Nanobody variants against a Rhabditida protein-disulfide reductase

The target, protein-disulfide reductase from Rhabditida, or possibly one domain of it: MSGLFADIGLKRNGSDALVNGGEALKGKQVALYFSASWCGPCKQFTPVLKDFYEEAAELGVEIVFVSFDRSEGDLTKYLAADHGEWLYIPFGSDHIQKLAAKFEVNGIPALVVIKENGDVITKEGRSDISSKPPKAVVSGWKSA

The starting nanobody, numbered sequentially along its chain: EVQLVESGGGLVQAGGSLRLSCVASGIDIKKAMLAWYRQPPGNERDWVATIIGGSTDYADSVKGRFTVSRDNAKNTLYLQMNSLEPEDTATYYCWDEYRRIWGQGTLVTVSS

Every structure and binding outcome here is computed, not measured.

Binder residues D28 in CDR1 and G54 in CDR2 make no lasting contact with the target. What do D28->L and G54->D do to affinity?

Prediction: They raise it, and this becomes the best design so far. Neither new side chain settles against the target, so the contacts do not explain the gain.

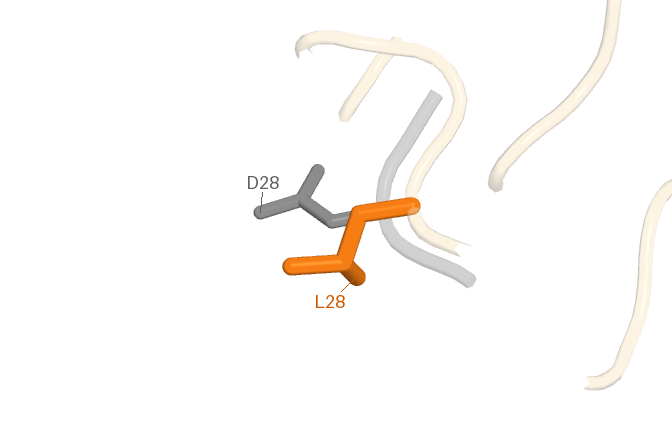
D28->L, with no target residue near enough to draw; close-ups show old side chains in gray, new ones in orange and target residues in blue. Only one of the repeated predictions is pictured each time, with dashes for its possible hydrogen bonds; the description keeps to bonds found in a majority of the models.

In CDR2, T56 grazes target W38, while CDR3's R100 brushes target D94 and Q97. Do T56->L and R100->H make the binder stick better?

Prediction: No, binding becomes much worse. L56 has no stable contact, and H100 rests against target Q97. Binder D57 gains a salt bridge to target R70, but hydrogen bonds vanish from binder Y37 to R70 and from the binder's Y98 backbone to Q97. Losing a positive charge near acidic D94 may contribute.

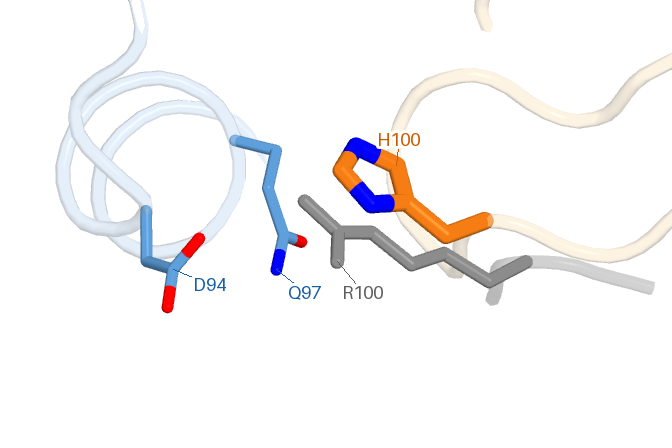
R100->H beside target D94 and Q97.

CDR3's Y98 lies against target A100, A101 and V105, hydrogen-bonding to the V105 backbone and, through its own backbone, to target Q97. Its neighbor R99 only skims Q97. Should we prioritize Y98->A with R99->V?

Prediction: No, binding falls sharply, and the complex cannot be modelled reliably. Alanine probably leaves bare the nonpolar patch that the ring covered, though R99->V may share the blame.

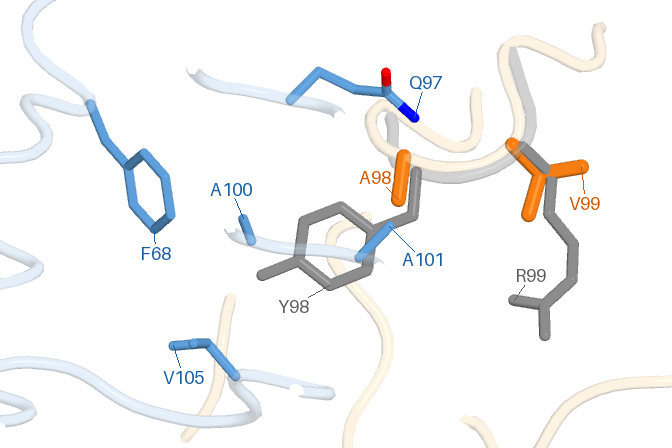
Y98->A and R99->V, overlaid on the earlier pose near target Q97, A100, A101 and V105.

In CDR1, K30 brushes target N106 and A32 has no steady partner. CDR2's S55 rests on target W38, and CDR3's R100 grazes target D94 and Q97. Do K30->S, A32->T, S55->A and R100->K weaken or strengthen the association?

Prediction: They strengthen it, and all are carried forward. S30 and T32 change little in contacts, A55 reaches target I108 as well as W38, and K100 settles against Q97. A nonpolar residue at 55 plausibly suits these greasy neighbors, but no replacement is isolated. Binder Y37 again loses its bond to target R70, so that bond seems dispensable.

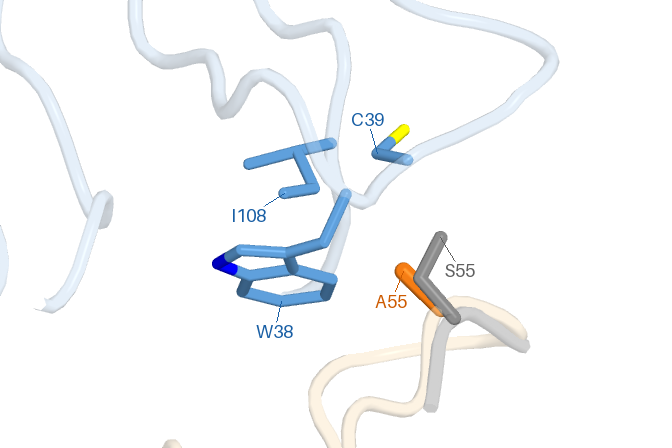
S55->A beside target W38, C39 and I108.

CDR2's G53 forms a backbone-to-backbone hydrogen bond with target N106, and Y98 covers target A100, A101 and V105. What do G53->V and Y98->Q do to affinity?

Prediction: They reduce it greatly, leaving no dependable binding geometry. Valine may not allow the backbone shape that glycine adopts, and glutamine offers no flat nonpolar face. Either could be responsible.

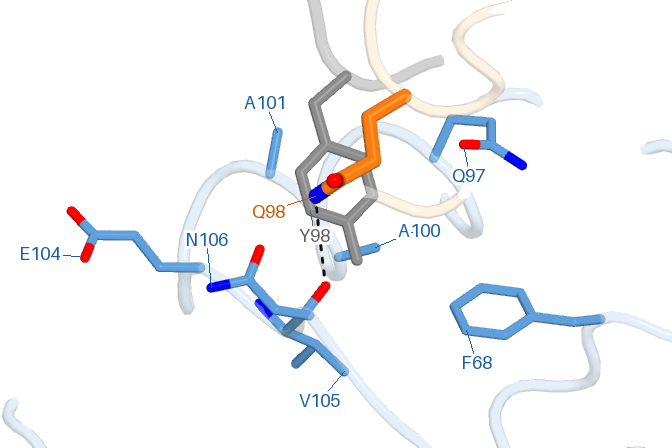
Y98->Q near target A100, A101 and V105.

CDR3's K100 leans on target Q97, close to where Y98 meets target A100, A101 and V105. Does Y98->Q with K100->I make the binder stick better?

Prediction: No, binding is far worse, and the nanobody's placement is uncertain. Glutamine at 98 now fares badly with G53 intact, which casts suspicion on the missing ring, although isoleucine also removes a charge.

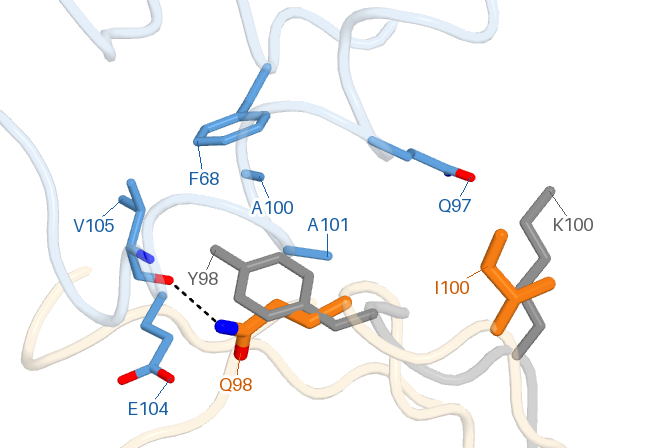
Y98->Q and K100->I near target Q97, A100, A101 and V105.

In CDR1, S30 skims target N106 and M33 contacts target F68. In CDR3, E97 brushes target Q97 and Y98 covers target A100, A101 and V105. Should we prioritize S30->T, M33->R, E97->N and Y98->W?

Prediction: No, binding drops steeply, with no trustworthy model of the complex. Arginine may put an unwelcome charge against F68, and tryptophan may be too bulky, but the causes cannot be separated.

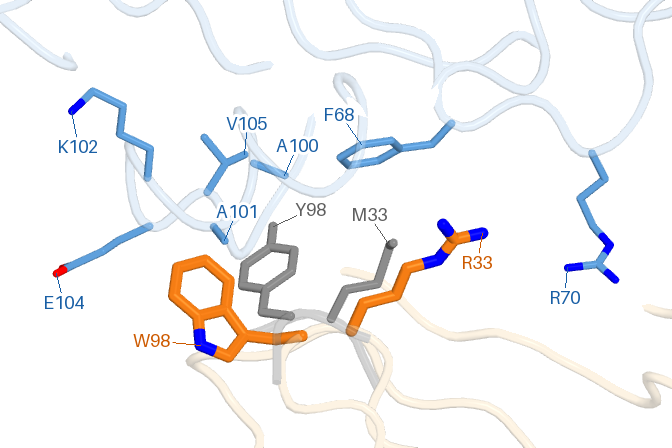
Y98->W and M33->R near target F68, R70, A101 and V105.

CDR2's I52 nestles against target F68 and the loop from V105 to I108, while binder G53 bonds to the N106 backbone. Do I52->F and G53->S weaken or strengthen the association?

Prediction: They weaken it severely, and no convincing arrangement emerges. Both add bulk where the chains run close together, which likely disrupts the fit and the backbone bond.

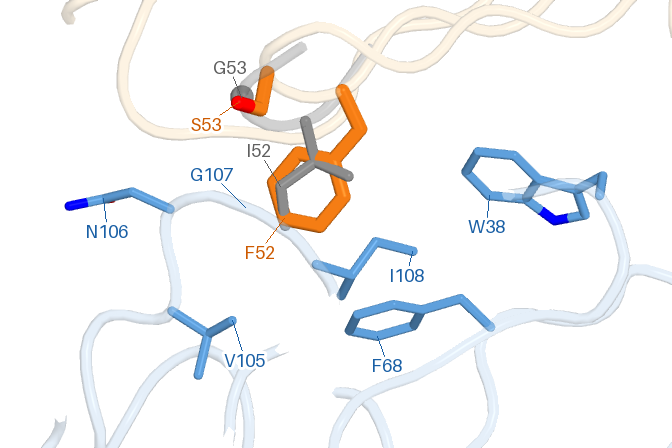
I52->F and G53->S beside target F68, V105, N106, G107 and I108.

CDR1's S30 lightly touches target N106, and CDR2's D57 rests on target W38. What do S30->T and D57->E do to affinity?

Prediction: They reduce it. T30 still only brushes N106, while the longer E57 keeps its contact with W38, hydrogen-bonds to it and reaches target R70. These added contacts do not explain the decline.

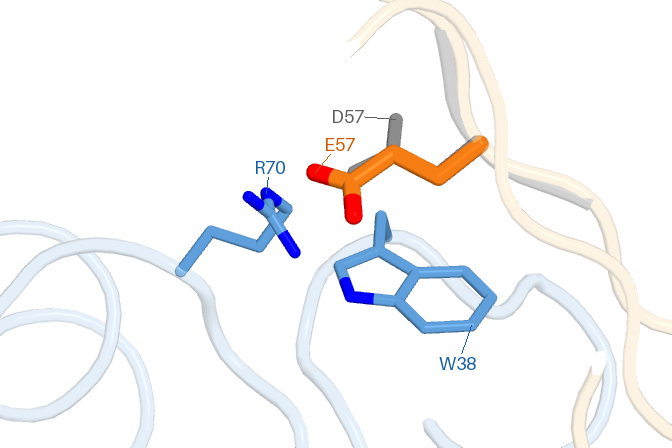
D57->E beside target W38 and R70.

D57 sits against target W38, and Y98 against target A100, A101 and V105. Do D57->V and Y98->V make the binder stick better?

Prediction: No, binding is much worse. V57 stays on W38, but V98 retains only A101 and loses the hydrogen bond to V105. Binder I52 gains W38 while leaving target V105 and N106, and binder A55 leaves target I108. Valine is nonpolar, but probably too short to stand in for the ring.

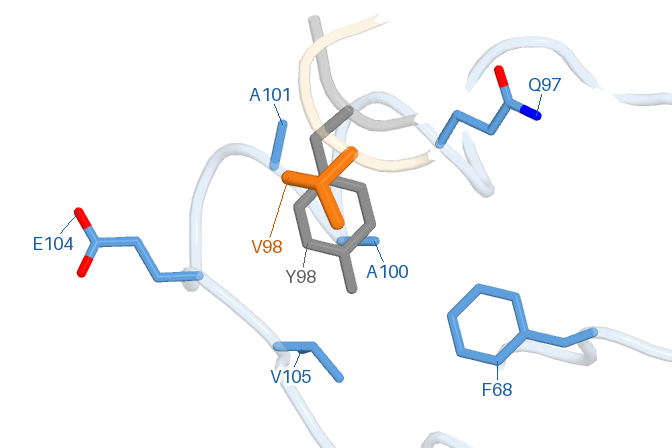
Y98->V near target A100, A101 and V105.

CDR2's A55 contacts target W38 and I108. CDR3's Y98 covers target A100, A101 and V105 and hydrogen-bonds to the V105 backbone. Should we prioritize A55->V with Y98->F?

Prediction: Yes, binding rises, and this is now the best design so far. V55 meets target W38, C39 and P41 but no longer I108. F98 gives up the hydrogen bond, keeps the nonpolar contacts and adds target F68. Binder K31 gains a salt bridge to target E104 and binder M33 reaches W38, while binder I52 releases V105 and N106. Fuller nonpolar coverage may explain the gain, and the tyrosine hydroxyl appears unnecessary.

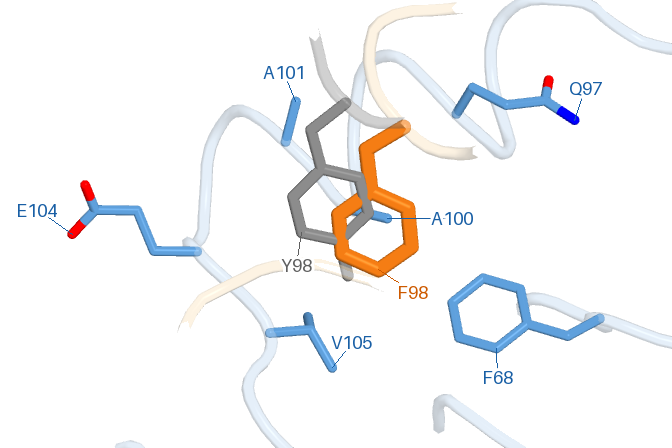
Y98->F near target F68, A100, A101 and V105.

CDR1's K31 pairs with target E104. In CDR2, V55 touches target W38, C39 and P41, while D57 rests on W38 and forms a salt bridge with target R70. F98 covers target F68, A100, A101 and V105. Do K31->H, V55->R, D57->P and F98->S weaken or strengthen the association?

Prediction: They weaken it greatly, and the binder cannot be placed with confidence. The variant removes the charges behind those salt bridges and puts polar groups at nonpolar sites, any of which could hurt.

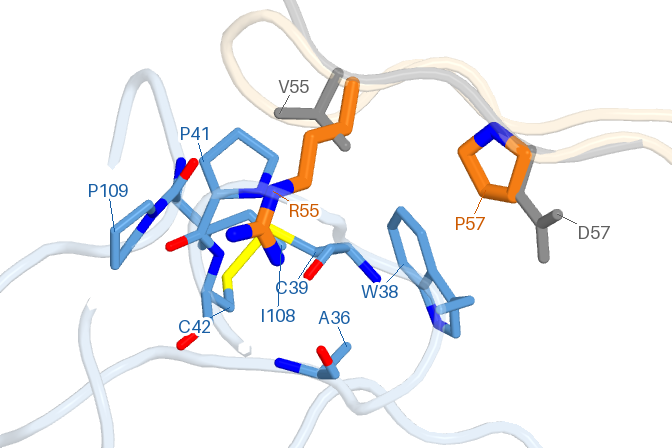
V55->R and D57->P, overlaid on the earlier pose near target W38, C39, P41 and I108.

In CDR2, T50 touches target W38, and I52 fits against target F68, G107 and I108. What do T50->W and I52->L do to affinity?

Prediction: They reduce it sharply, with no reliable structure for the complex. Tryptophan may crowd W38, and leucine, though as large as isoleucine, branches differently and may fit less well.

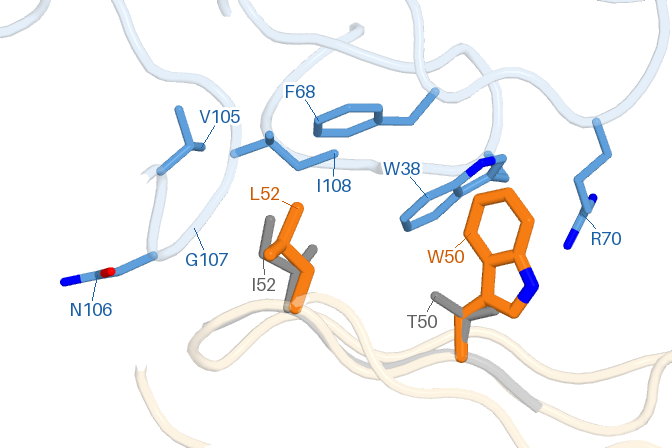
I52->L and T50->W near target W38, F68, G107 and I108.

Binder S30 grazes target N106, V55 meets target W38, C39 and P41, D57 engages target W38 and R70, and F98 covers target F68, A100, A101 and V105. Do S30->G, V55->P, D57->N and F98->S make the binder stick better?

Prediction: No, binding is far worse, and its geometry is unresolved. Serine again removes the ring, asparagine cannot form the salt bridge, and proline may distort CDR2.

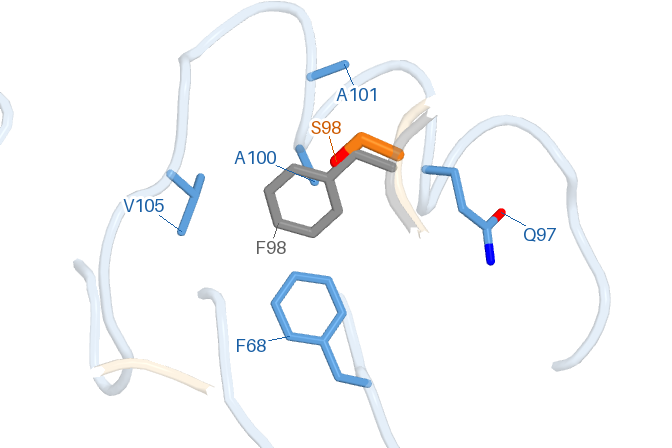
F98->S, overlaid on the earlier pose near target F68, A100, A101 and V105.

In CDR3, E97 hydrogen-bonds to target Q97, and F98 lies on target F68, A100, A101 and V105. Should we prioritize E97->L with F98->E?

Prediction: No, binding falls steeply. L97 merely brushes Q97, and E98 only skims Q97, A100 and V105. Binder K31 trades target E104 for N106, binder M33 trades W38 for V105, and binder I52 picks up W38. A charge on the nonpolar patch probably unsettles the wider interface.

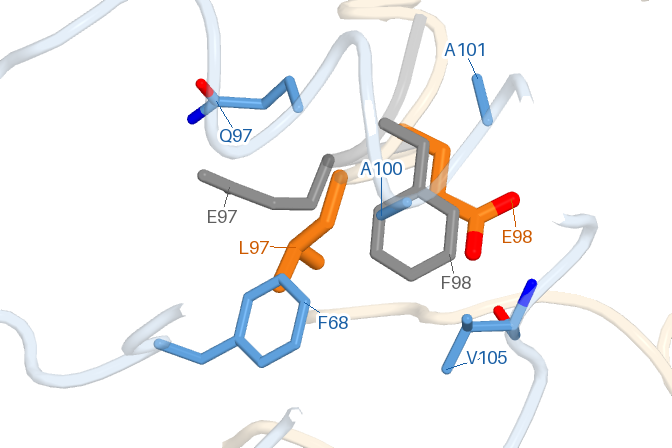
F98->E and E97->L near target F68, Q97, A100, A101 and V105.

The best design overall carries D28->L, K30->S, A32->T, G54->D, S55->V, Y98->F and R100->K. It is predicted to bind far better than the start, with a confidently modelled interface.

Its sequence: EVQLVESGGGLVQAGGSLRLSCVASGILISKTMLAWYRQPPGNERDWVATIIGDVTDYADSVKGRFTVSRDNAKNTLYLQMNSLEPEDTATYYCWDEFRKIWGQGTLVTVSS

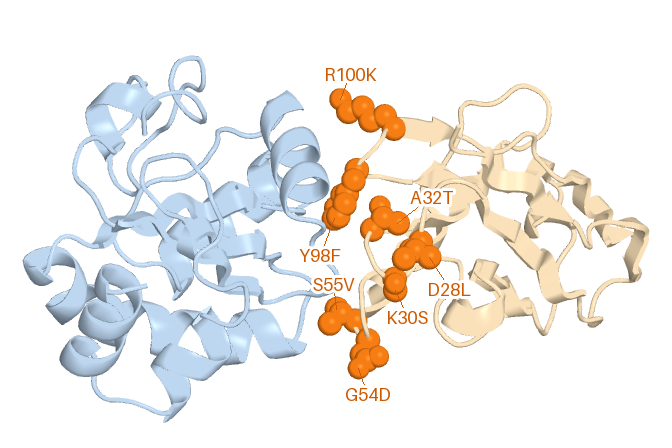
The final complex, with the target pale blue, the binder pale orange and side chains that differ from the start as orange spheres.

What does this target want from a binder? The predictions favor phenylalanine, or tyrosine, at binder position 98, over target A100, A101 and V105. Every variant with another residue there fares far worse, though always alongside other replacements. They favor keeping I52 against target F68, G107 and I108, and G53 for the backbone bond to N106. Around target W38, they favor modest side chains: binder M33, T50 and a small nonpolar residue such as V55.

Polar partners complete the modelled interface. Binder K31 pairs with target E104, binder D57 with target R70, binder K100 with target D94, and binder E97 with target Q97, while framework W47 rests against R70. The predictions discourage extra bulk at binder positions 50, 52 and 53, charges at 33 and 55, and small, polar or oversized residues at 98.